# Editing an antibody against a YgiT-type zinc finger protein

Target, a YgiT-type zinc finger protein from Cyanophyceae: MLPIDKCVVCNGNLLETNVTEIIKGGGNTATLKVKALVCQNCGERFYHADTIRRFETIKLKLEKQETQDLIPVGQSFEVA

Starting antibody Fv: VH: EVQLQQSGPVLVKPGASVKISCKASGYTFIIFSIHWVRQSNGKSLEWIGRIQPVIGRTSYKHNFKDKASLTVDKSSSTAYMELHSLTSEDSAVYYCARIARSYWGQGTTLTVSS VL: QAVVTQESALTTSPGETVTLTCRSSTGAVITSHGANWVQEKPDHLFTGLIAGTSNRRPGVPARFSGSLIGDKAALTITGAQTEDEAIYFCALFISKLLVFGGGTKLTVL

A model of the two together, with the target as the first chain:
Amino acid sequence: MLPIDKCVVCNGNLLETNVTEIIKGGGNTATLKVKALVCQNCGERFYHADTIRRFETIKLKLEKQETQDLIPVGQSFEVA
Amino acid sequence: EVQLQQSGPVLVKPGASVKISCKASGYTFIIFSIHWVRQSNGKSLEWIGRIQPVIGRTSYKHNFKDKASLTVDKSSSTAYMELHSLTSEDSAVYYCARIARSYWGQGTTLTVSS
Amino acid sequence: QAVVTQESALTTSPGETVTLTCRSSTGAVITSHGANWVQEKPDHLFTGLIAGTSNRRPGVPARFSGSLIGDKAALTITGAQTEDEAIYFCALFISKLLVFGGGTKLTVL
């Protein structure tokens, strides 16, 4: 649990909540739910260092095509 | 000190795309969003959108969602804005800004001319 | 959609105190709107002054201060100087969008 602090960008109130984030790499897209502090006014999101490290790990896996332990959720298409 | 250094002026024909860069220095790049703003004809400022570098999360003003694409390269501490399907109405000076403590790039003049 | 309104022009004299204001169509401006003040000088030279309503950017002269006055954000120049002649824009975060005012042309005579 984080103390309630003001947003360093706009002085707005921060709310700790779970957000769904999208990591792209290697032509793949992964989604994950993480805790973030979300500014209720400007929408800036702040993450713990552990969460940032988790984002980087997932991105490296996607770049290396190491997706076998991820759950497929659908397909995306580019229109020519 | 905190600096945002933008790429130089661009002259292109209608229908083209351009990519404007914004190199940040003097702070930890991933902590703060980079905002993009334009000023047409020396008049009012329009907010285009922002990008959070940590994961490349973007938000756009509605009328720019199909006009602008924001990206970052964390290894070079550089934000990019690509502008698509340019018309003469897109001619303006484009700024990147870190709104936290109000740091602004020097501006990039875009001229779209037949 | 929110509109941010500034005085179109103000005139002051060297040594005088002048206050520029920034109003929102959605209601009173409060600290969480994070008022941001930017100075524009000729050839599109932008210098950020204030962020987060009152936080002066390092290196900006102390004569520039930001505050809330009544229902508005305010930029006060205490002891205006001739080089302060410029256009001043404010911006507010409203509903997660950054909304700019039309700018105030400050003349120092």

The site comprised the target's loop from Val8 to Gly12, a stretch of strand and loop from Val38 to Tyr47, and neighbouring strand and helix residues including Ile23, Ile52 and Phe55. The light chain sat around target Cys10 and Asn41, while the heavy chain reached from target Val8 across Glu44 to the helix.

All structures and binding outcomes here were computed, not measured in a laboratory. Each variant was made from the current lead, the best design up to that point. Residues are numbered sequentially along each chain, not by an antibody scheme.

## The light chain at target Cys10 and Asn41

The first edit was light Gly52 to Thr, in CDR-L2, where the glycine only grazed target Val9 and Asn11. Given this edit, the variant was expected to surpass the starting design in binding, and it became the current lead. The threonine rested against target Cys10, probably filling space that glycine left empty. Elsewhere, target Glu44 gained a hydrogen bond from heavy Gln52 and lost one from the heavy Ser33 backbone, and light Thr31 stopped packing against target Asn11.

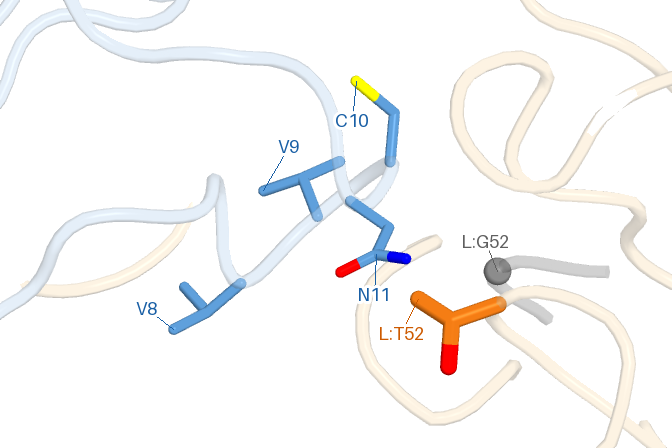
Light Gly52 to Thr beside target Val8 through Asn11, with the old residue gray, the new side chain orange and target residues blue. Each close-up shows one of several predicted models, with close polar atoms joined by dashes; the text counts only contacts that most of the models share.

Light Ser95, in CDR-L3, had a faint contact with target Asn41 and was changed to Gly. Predicted binding was judged about equivalent to the current lead's, so serine stayed. Glycine kept that faint contact, suggesting that the side chain contributed little.

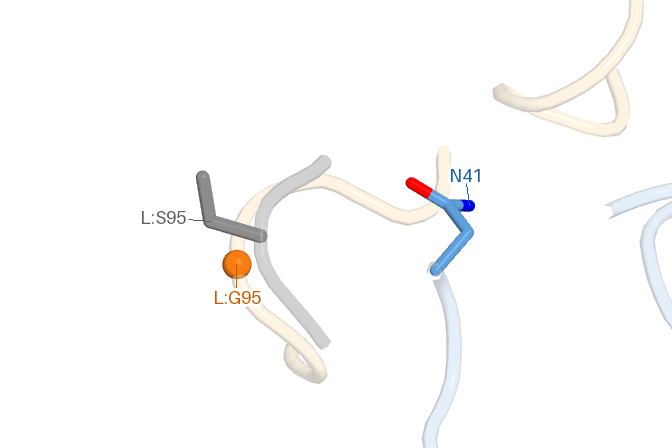
Light Ser95 to Gly beside target Asn41.

Next door, light Lys96 was changed to Tyr. The lysine lay against target Cys42 and Gly43, and its backbone hydrogen-bonded to that of target Asn41. Computed binding was essentially unaltered, and the edit was not kept. Tyrosine preserved those contacts and added packing against target Gln40 and Asn41, to no evident benefit.

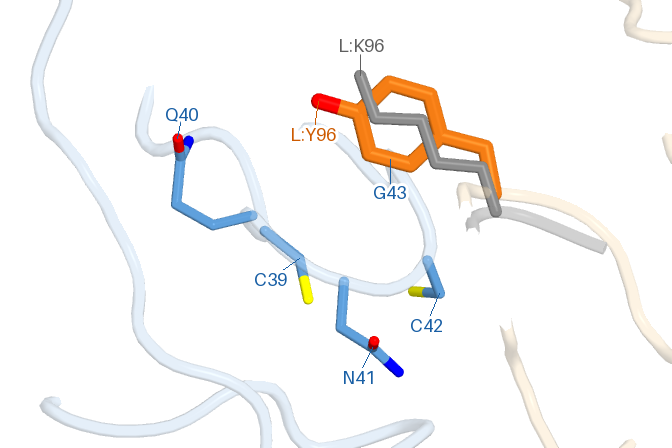
Light Lys96 to Tyr beside target Cys39 through Gly43.

## CDR-H1 and CDR-H2 around target Glu44

Heavy Arg50 to Pro replaced a CDR-H2 residue that formed a salt bridge with target Glu44 and a hydrogen bond to the target Cys42 backbone. This variant was expected to fall short of the current lead in binding, and was dropped. Proline made no lasting contact, and heavy Gln52 lost its hold on target Glu44 and the Arg45 backbone. Removing the arginine probably loosened a connected polar network.

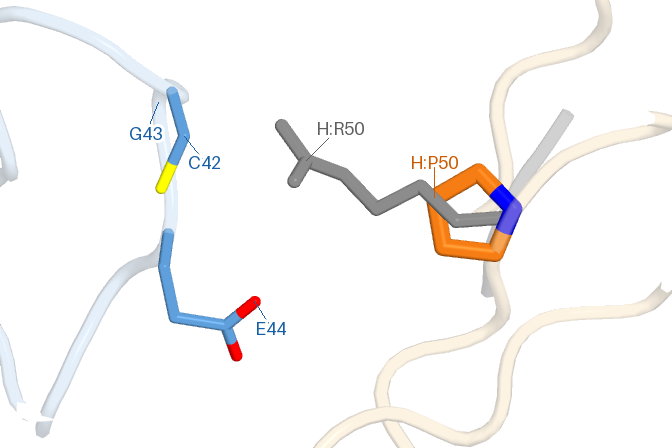
Heavy Arg50 to Pro beside target Cys42, Gly43 and Glu44.

Heavy Arg57, also in CDR-H2, was changed to Asp. The arginine hydrogen-bonded to the target Gly43 backbone and lay against target Arg45 despite their like charges. Predicted binding was judged far worse, and arginine stayed. The complex could not be modelled reliably, so no contacts explained the result. Reversing the charge might look attractive, but aspartate has neither arginine's reach nor its side-chain hydrogen-bond donors.

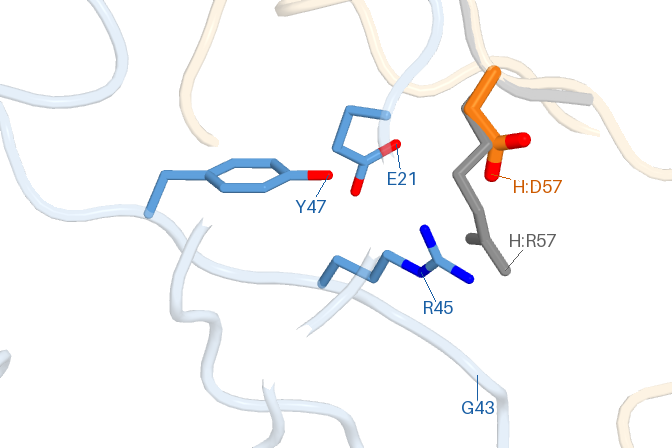
Heavy Arg57 to Asp beside target Glu21, Gly43, Arg45 and Tyr47.

One variant combined heavy Ile30 to Met and heavy Ser33 to Lys, both in CDR-H1, with light Ser95 to Arg. Heavy Ser33 hydrogen-bonded to target Glu44, while heavy Ile30 and light Ser95 merely brushed target Ile52 and Asn41, respectively. Computed binding was far weaker, and all three edits were discarded. No trustworthy arrangement of the complex emerged. Lysine may have crowded target Glu44, but no single edit could be blamed.

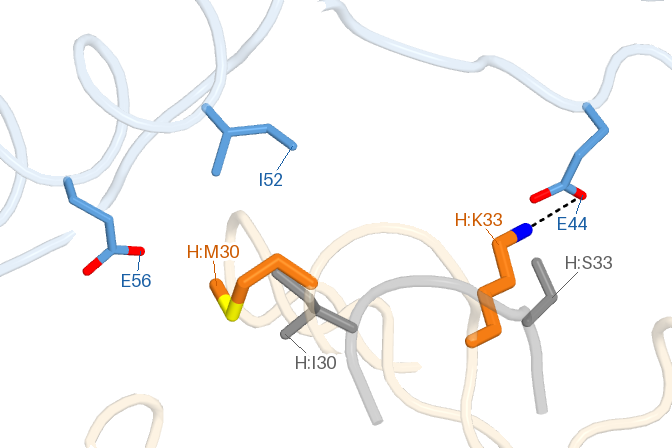
Heavy Ser33 to Lys and heavy Ile30 to Met, with target Glu44, Ile52 and Glu56.

Heavy Arg50 to Ser revisited the residue that linked target Glu44 and the Cys42 backbone. Given this edit, binding was expected to fall below that of the current lead, which stood. Serine found no consistent partner, and the hydrogen bonds from heavy Gln52 to target Glu44 and from heavy Arg57 to target Gly43 disappeared, although heavy Arg57 gained a salt bridge with target Glu21. Since serine and proline both fared worse, the likely cause was the missing arginine rather than proline's rigidity alone.

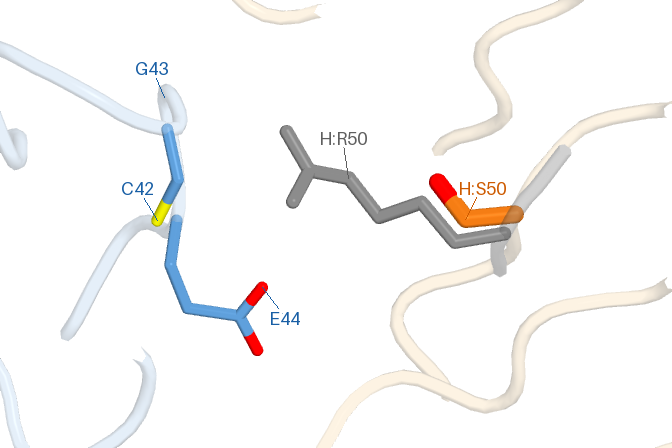
Heavy Arg50 to Ser beside target Cys42, Gly43 and Glu44.

In CDR-H1, heavy Phe32 was changed to Leu. In the current lead, its ring only skimmed target Val8 and Glu44. The variant's predicted binding was judged better, and the edit was carried forward. Leucine lightly touched target Val8, Val9, Glu44 and Phe46, and the heavy Ser33 backbone regained its hydrogen bond to target Glu44 as heavy Gln52 lost its own. The smaller side chain may have let the loop settle more comfortably.

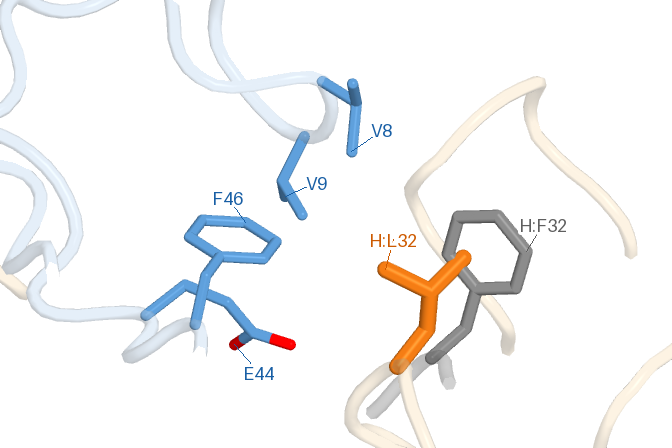
Heavy Phe32 to Leu beside target Val8, Val9, Glu44 and Phe46.

## The target's cysteine loops and their surroundings

Light Lys96 to Arg kept the positive charge beside target Asn41, Cys42 and Gly43. Computed binding was about the same, so lysine stayed. Arginine reproduced the backbone hydrogen bond and the packing, apparently adding nothing.

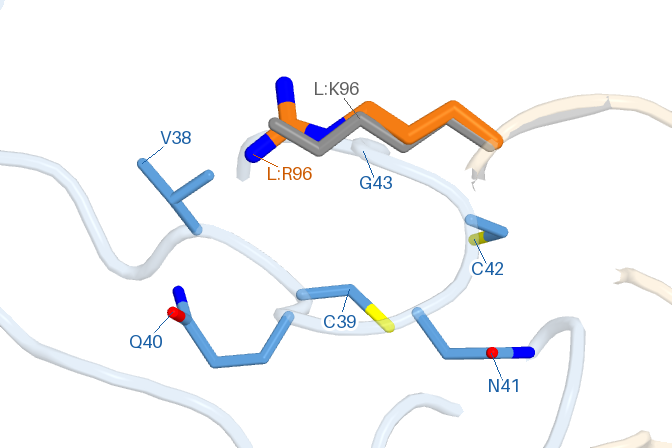
Light Lys96 to Arg beside target Val38 through Gly43.

Light Gly34, in CDR-L1, shared a backbone-to-backbone hydrogen bond with target Cys10 and was changed to Asp. The variant was expected to fall far short of the current lead in binding, and was set aside. Its placement on the target was too uncertain to read contacts from. Plausibly, such a close approach of two backbones left no room for a charged side chain.

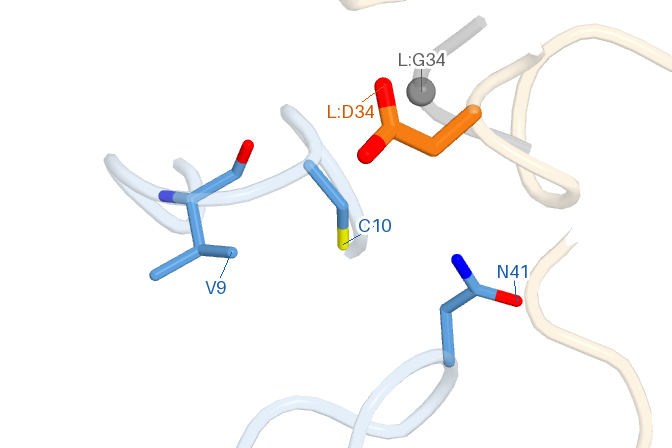
Light Gly34 to Asp beside target Val9, Cys10 and Asn41.

Light Lys96 to Thr put a short, neutral side chain where lysine met target Asn41, Cys42 and Gly43. Predicted binding was judged comparable, and the current lead stood. Threonine gave up the packing against target Gly43 but retained the other contacts. With tyrosine, arginine and threonine all tolerated, this position seemed to work mainly through its backbone.

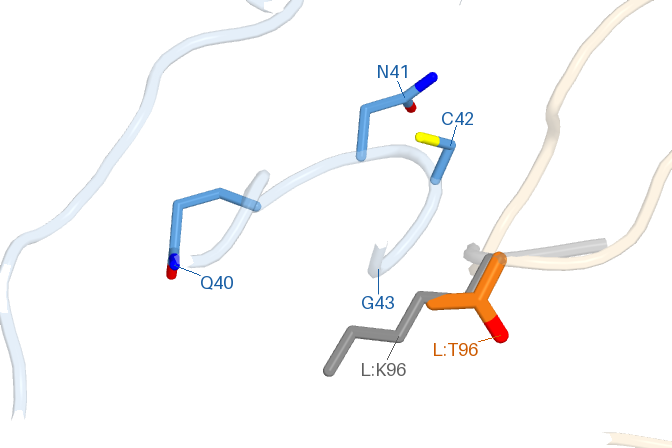
Light Lys96 to Thr beside target Gln40 through Gly43.

Heavy Ile55 to Val, heavy Ala100 to Tyr and light Lys96 to Arg came together. The CDR-H2 isoleucine touched target Glu21, Ile23 and Phe55, the CDR-H3 alanine touched target Val9, and the lysine lay along target Asn41 through Gly43. Computed binding was tighter, and all three edits entered the current lead. Valine kept target Ile23 and Phe55, tyrosine leaned on target Val8, and arginine added target Gln40. Because the light edit alone had been neutral, the gain probably involved one or both heavy edits, perhaps through a better hydrophobic fit.

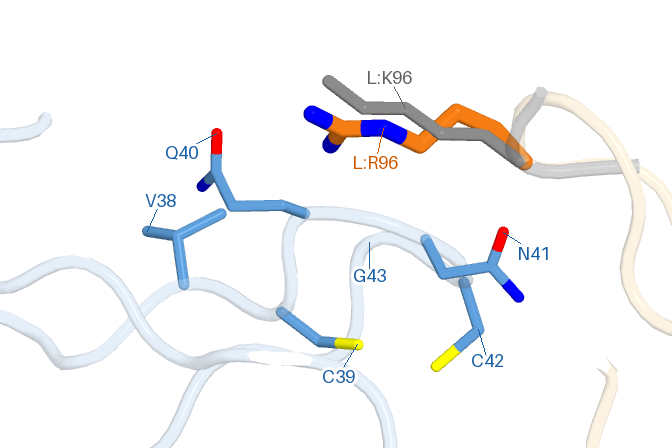
Light Lys96 to Arg, with target Val38 through Gly43.

Another variant joined heavy Ile31 to Glu, in CDR-H1, with heavy Tyr100 to Val and light Thr52 to Asn. The isoleucine grazed target Glu44 and Ile52, the tyrosine met target Val8, and the threonine met target Cys10. Given these edits, binding was expected to trail the current lead's by a wide margin, and none was kept. Glutamate made no stable contact, valine sat against target Val9, and asparagine stayed on target Cys10. A negative charge near target Glu44 or the lost aromatic ring may have been costly, but the effects could not be separated.

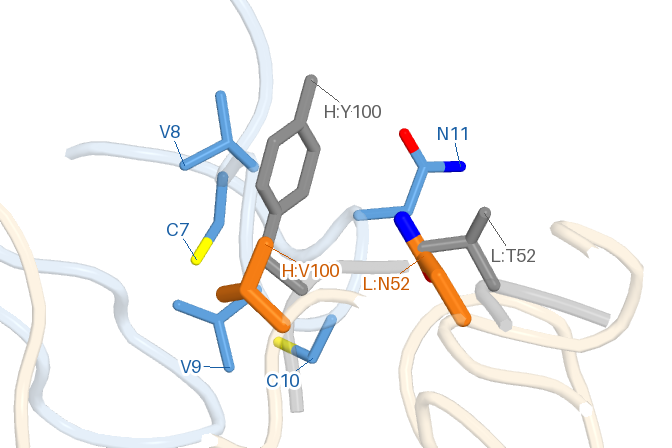
Light Thr52 to Asn and heavy Tyr100 to Val, with target Cys7 through Asn11.

## Target Glu44 and its flanks

Heavy Gln52 to Arg changed a CDR-H2 residue that lay against target Glu44 and hydrogen-bonded to the target Arg45 backbone. Predicted binding was judged far worse, and glutamine stayed. Yet arginine kept those contacts, added a salt bridge with target Glu44, and packed against target Arg45 and Tyr47. The contacts did not explain the loss. Possibly another large cation was unwelcome near heavy Arg50, heavy Arg57 and target Arg45.

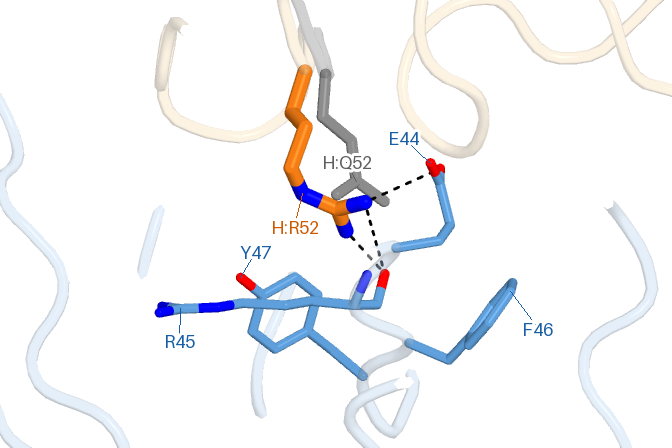
Heavy Gln52 to Arg beside target Glu44 through Tyr47.

Heavy Ser33, which hydrogen-bonded to target Glu44 through both backbone and hydroxyl, was changed to Met. Computed binding was much weaker, and the edit was dropped. Methionine kept the backbone bond and pressed against target Glu44, but heavy Arg50 lost its salt bridge and heavy Gln52 lost its contacts with target Glu44 and Arg45. A bulky nonpolar side chain probably disrupted the polar pocket around the glutamate.

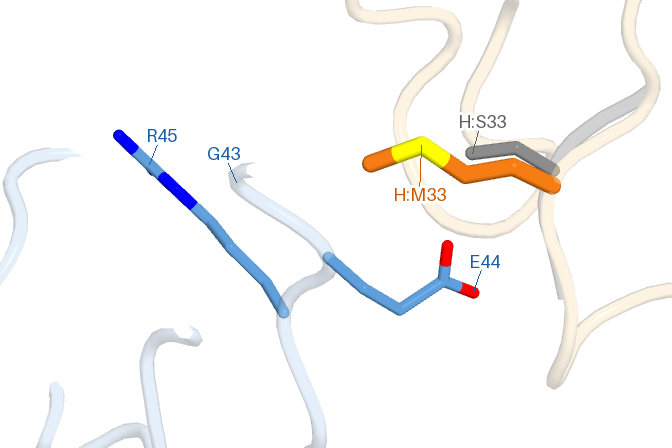
Heavy Ser33 to Met beside target Gly43, Glu44 and Arg45.

Heavy Leu32 to Trp was combined with heavy Arg50 to Ser and light Phe93 to Trp. The leucine skimmed target Val8, Val9, Glu44 and Phe46, and the arginine held target Glu44 and the Cys42 and Gly43 backbones. The CDR-L3 phenylalanine covered target Val9, Cys10 and Cys42, with a backbone hydrogen bond to target Asn41. The variant was expected to bind less well than the current lead, and was not adopted. Heavy Trp32 met target Val8 and light Trp93 preserved the old contacts, but heavy Ser50 had no steady partner. That serine edit had been unfavorable alone, making it a likely contributor.

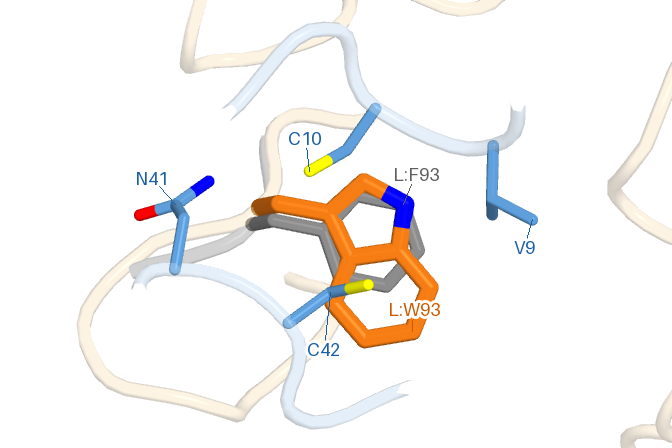
Light Phe93 to Trp beside target Val9, Cys10, Asn41 and Cys42.

## The whole interface

The best design carried heavy Phe32 to Leu, Ile55 to Val and Ala100 to Tyr, with light Gly52 to Thr and Lys96 to Arg. It was predicted to bind far better than the starting design, with moderate confidence in the modelled interface.

Final design: VH: EVQLQQSGPVLVKPGASVKISCKASGYTFIILSIHWVRQSNGKSLEWIGRIQPVVGRTSYKHNFKDKASLTVDKSSSTAYMELHSLTSEDSAVYYCARIYRSYWGQGTTLTVSS VL: QAVVTQESALTTSPGETVTLTCRSSTGAVITSHGANWVQEKPDHLFTGLIATTSNRRPGVPARFSGSLIGDKAALTITGAQTEDEAIYFCALFISRLLVFGGGTKLTVL

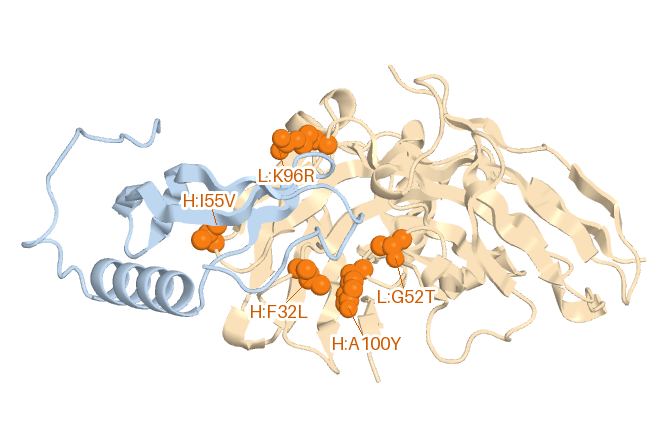
The final complex, with the target pale blue, the binder pale orange and side chains that differ from the start as orange spheres.

The predictions favored a polar pocket for target Glu44, built from a small hydroxyl side chain at heavy 33, arginine at heavy 50 and neutral glutamine at heavy 52. Beside it, they preferred arginine to aspartate at heavy 57.

Around that pocket, they favored modest packing residues: leucine at heavy 32 and threonine at light 52. The best design also covered target Val8 and Val9 with heavy Tyr100, heavy Ile99 and light Phe93, and the patch around target Phe55 with heavy Val54 and Val55, though none of these was tested alone. Backbone hydrogen bonds held the cysteine loops, with glycine preferred at light 34 and varied side chains tolerated at light 96.

The predictions argued against bulk at heavy 33, removing heavy Arg50, arginine at heavy 52, and aspartate at heavy 57 or light 34. Extra contacts or an apparent charge match were not enough to improve predicted binding.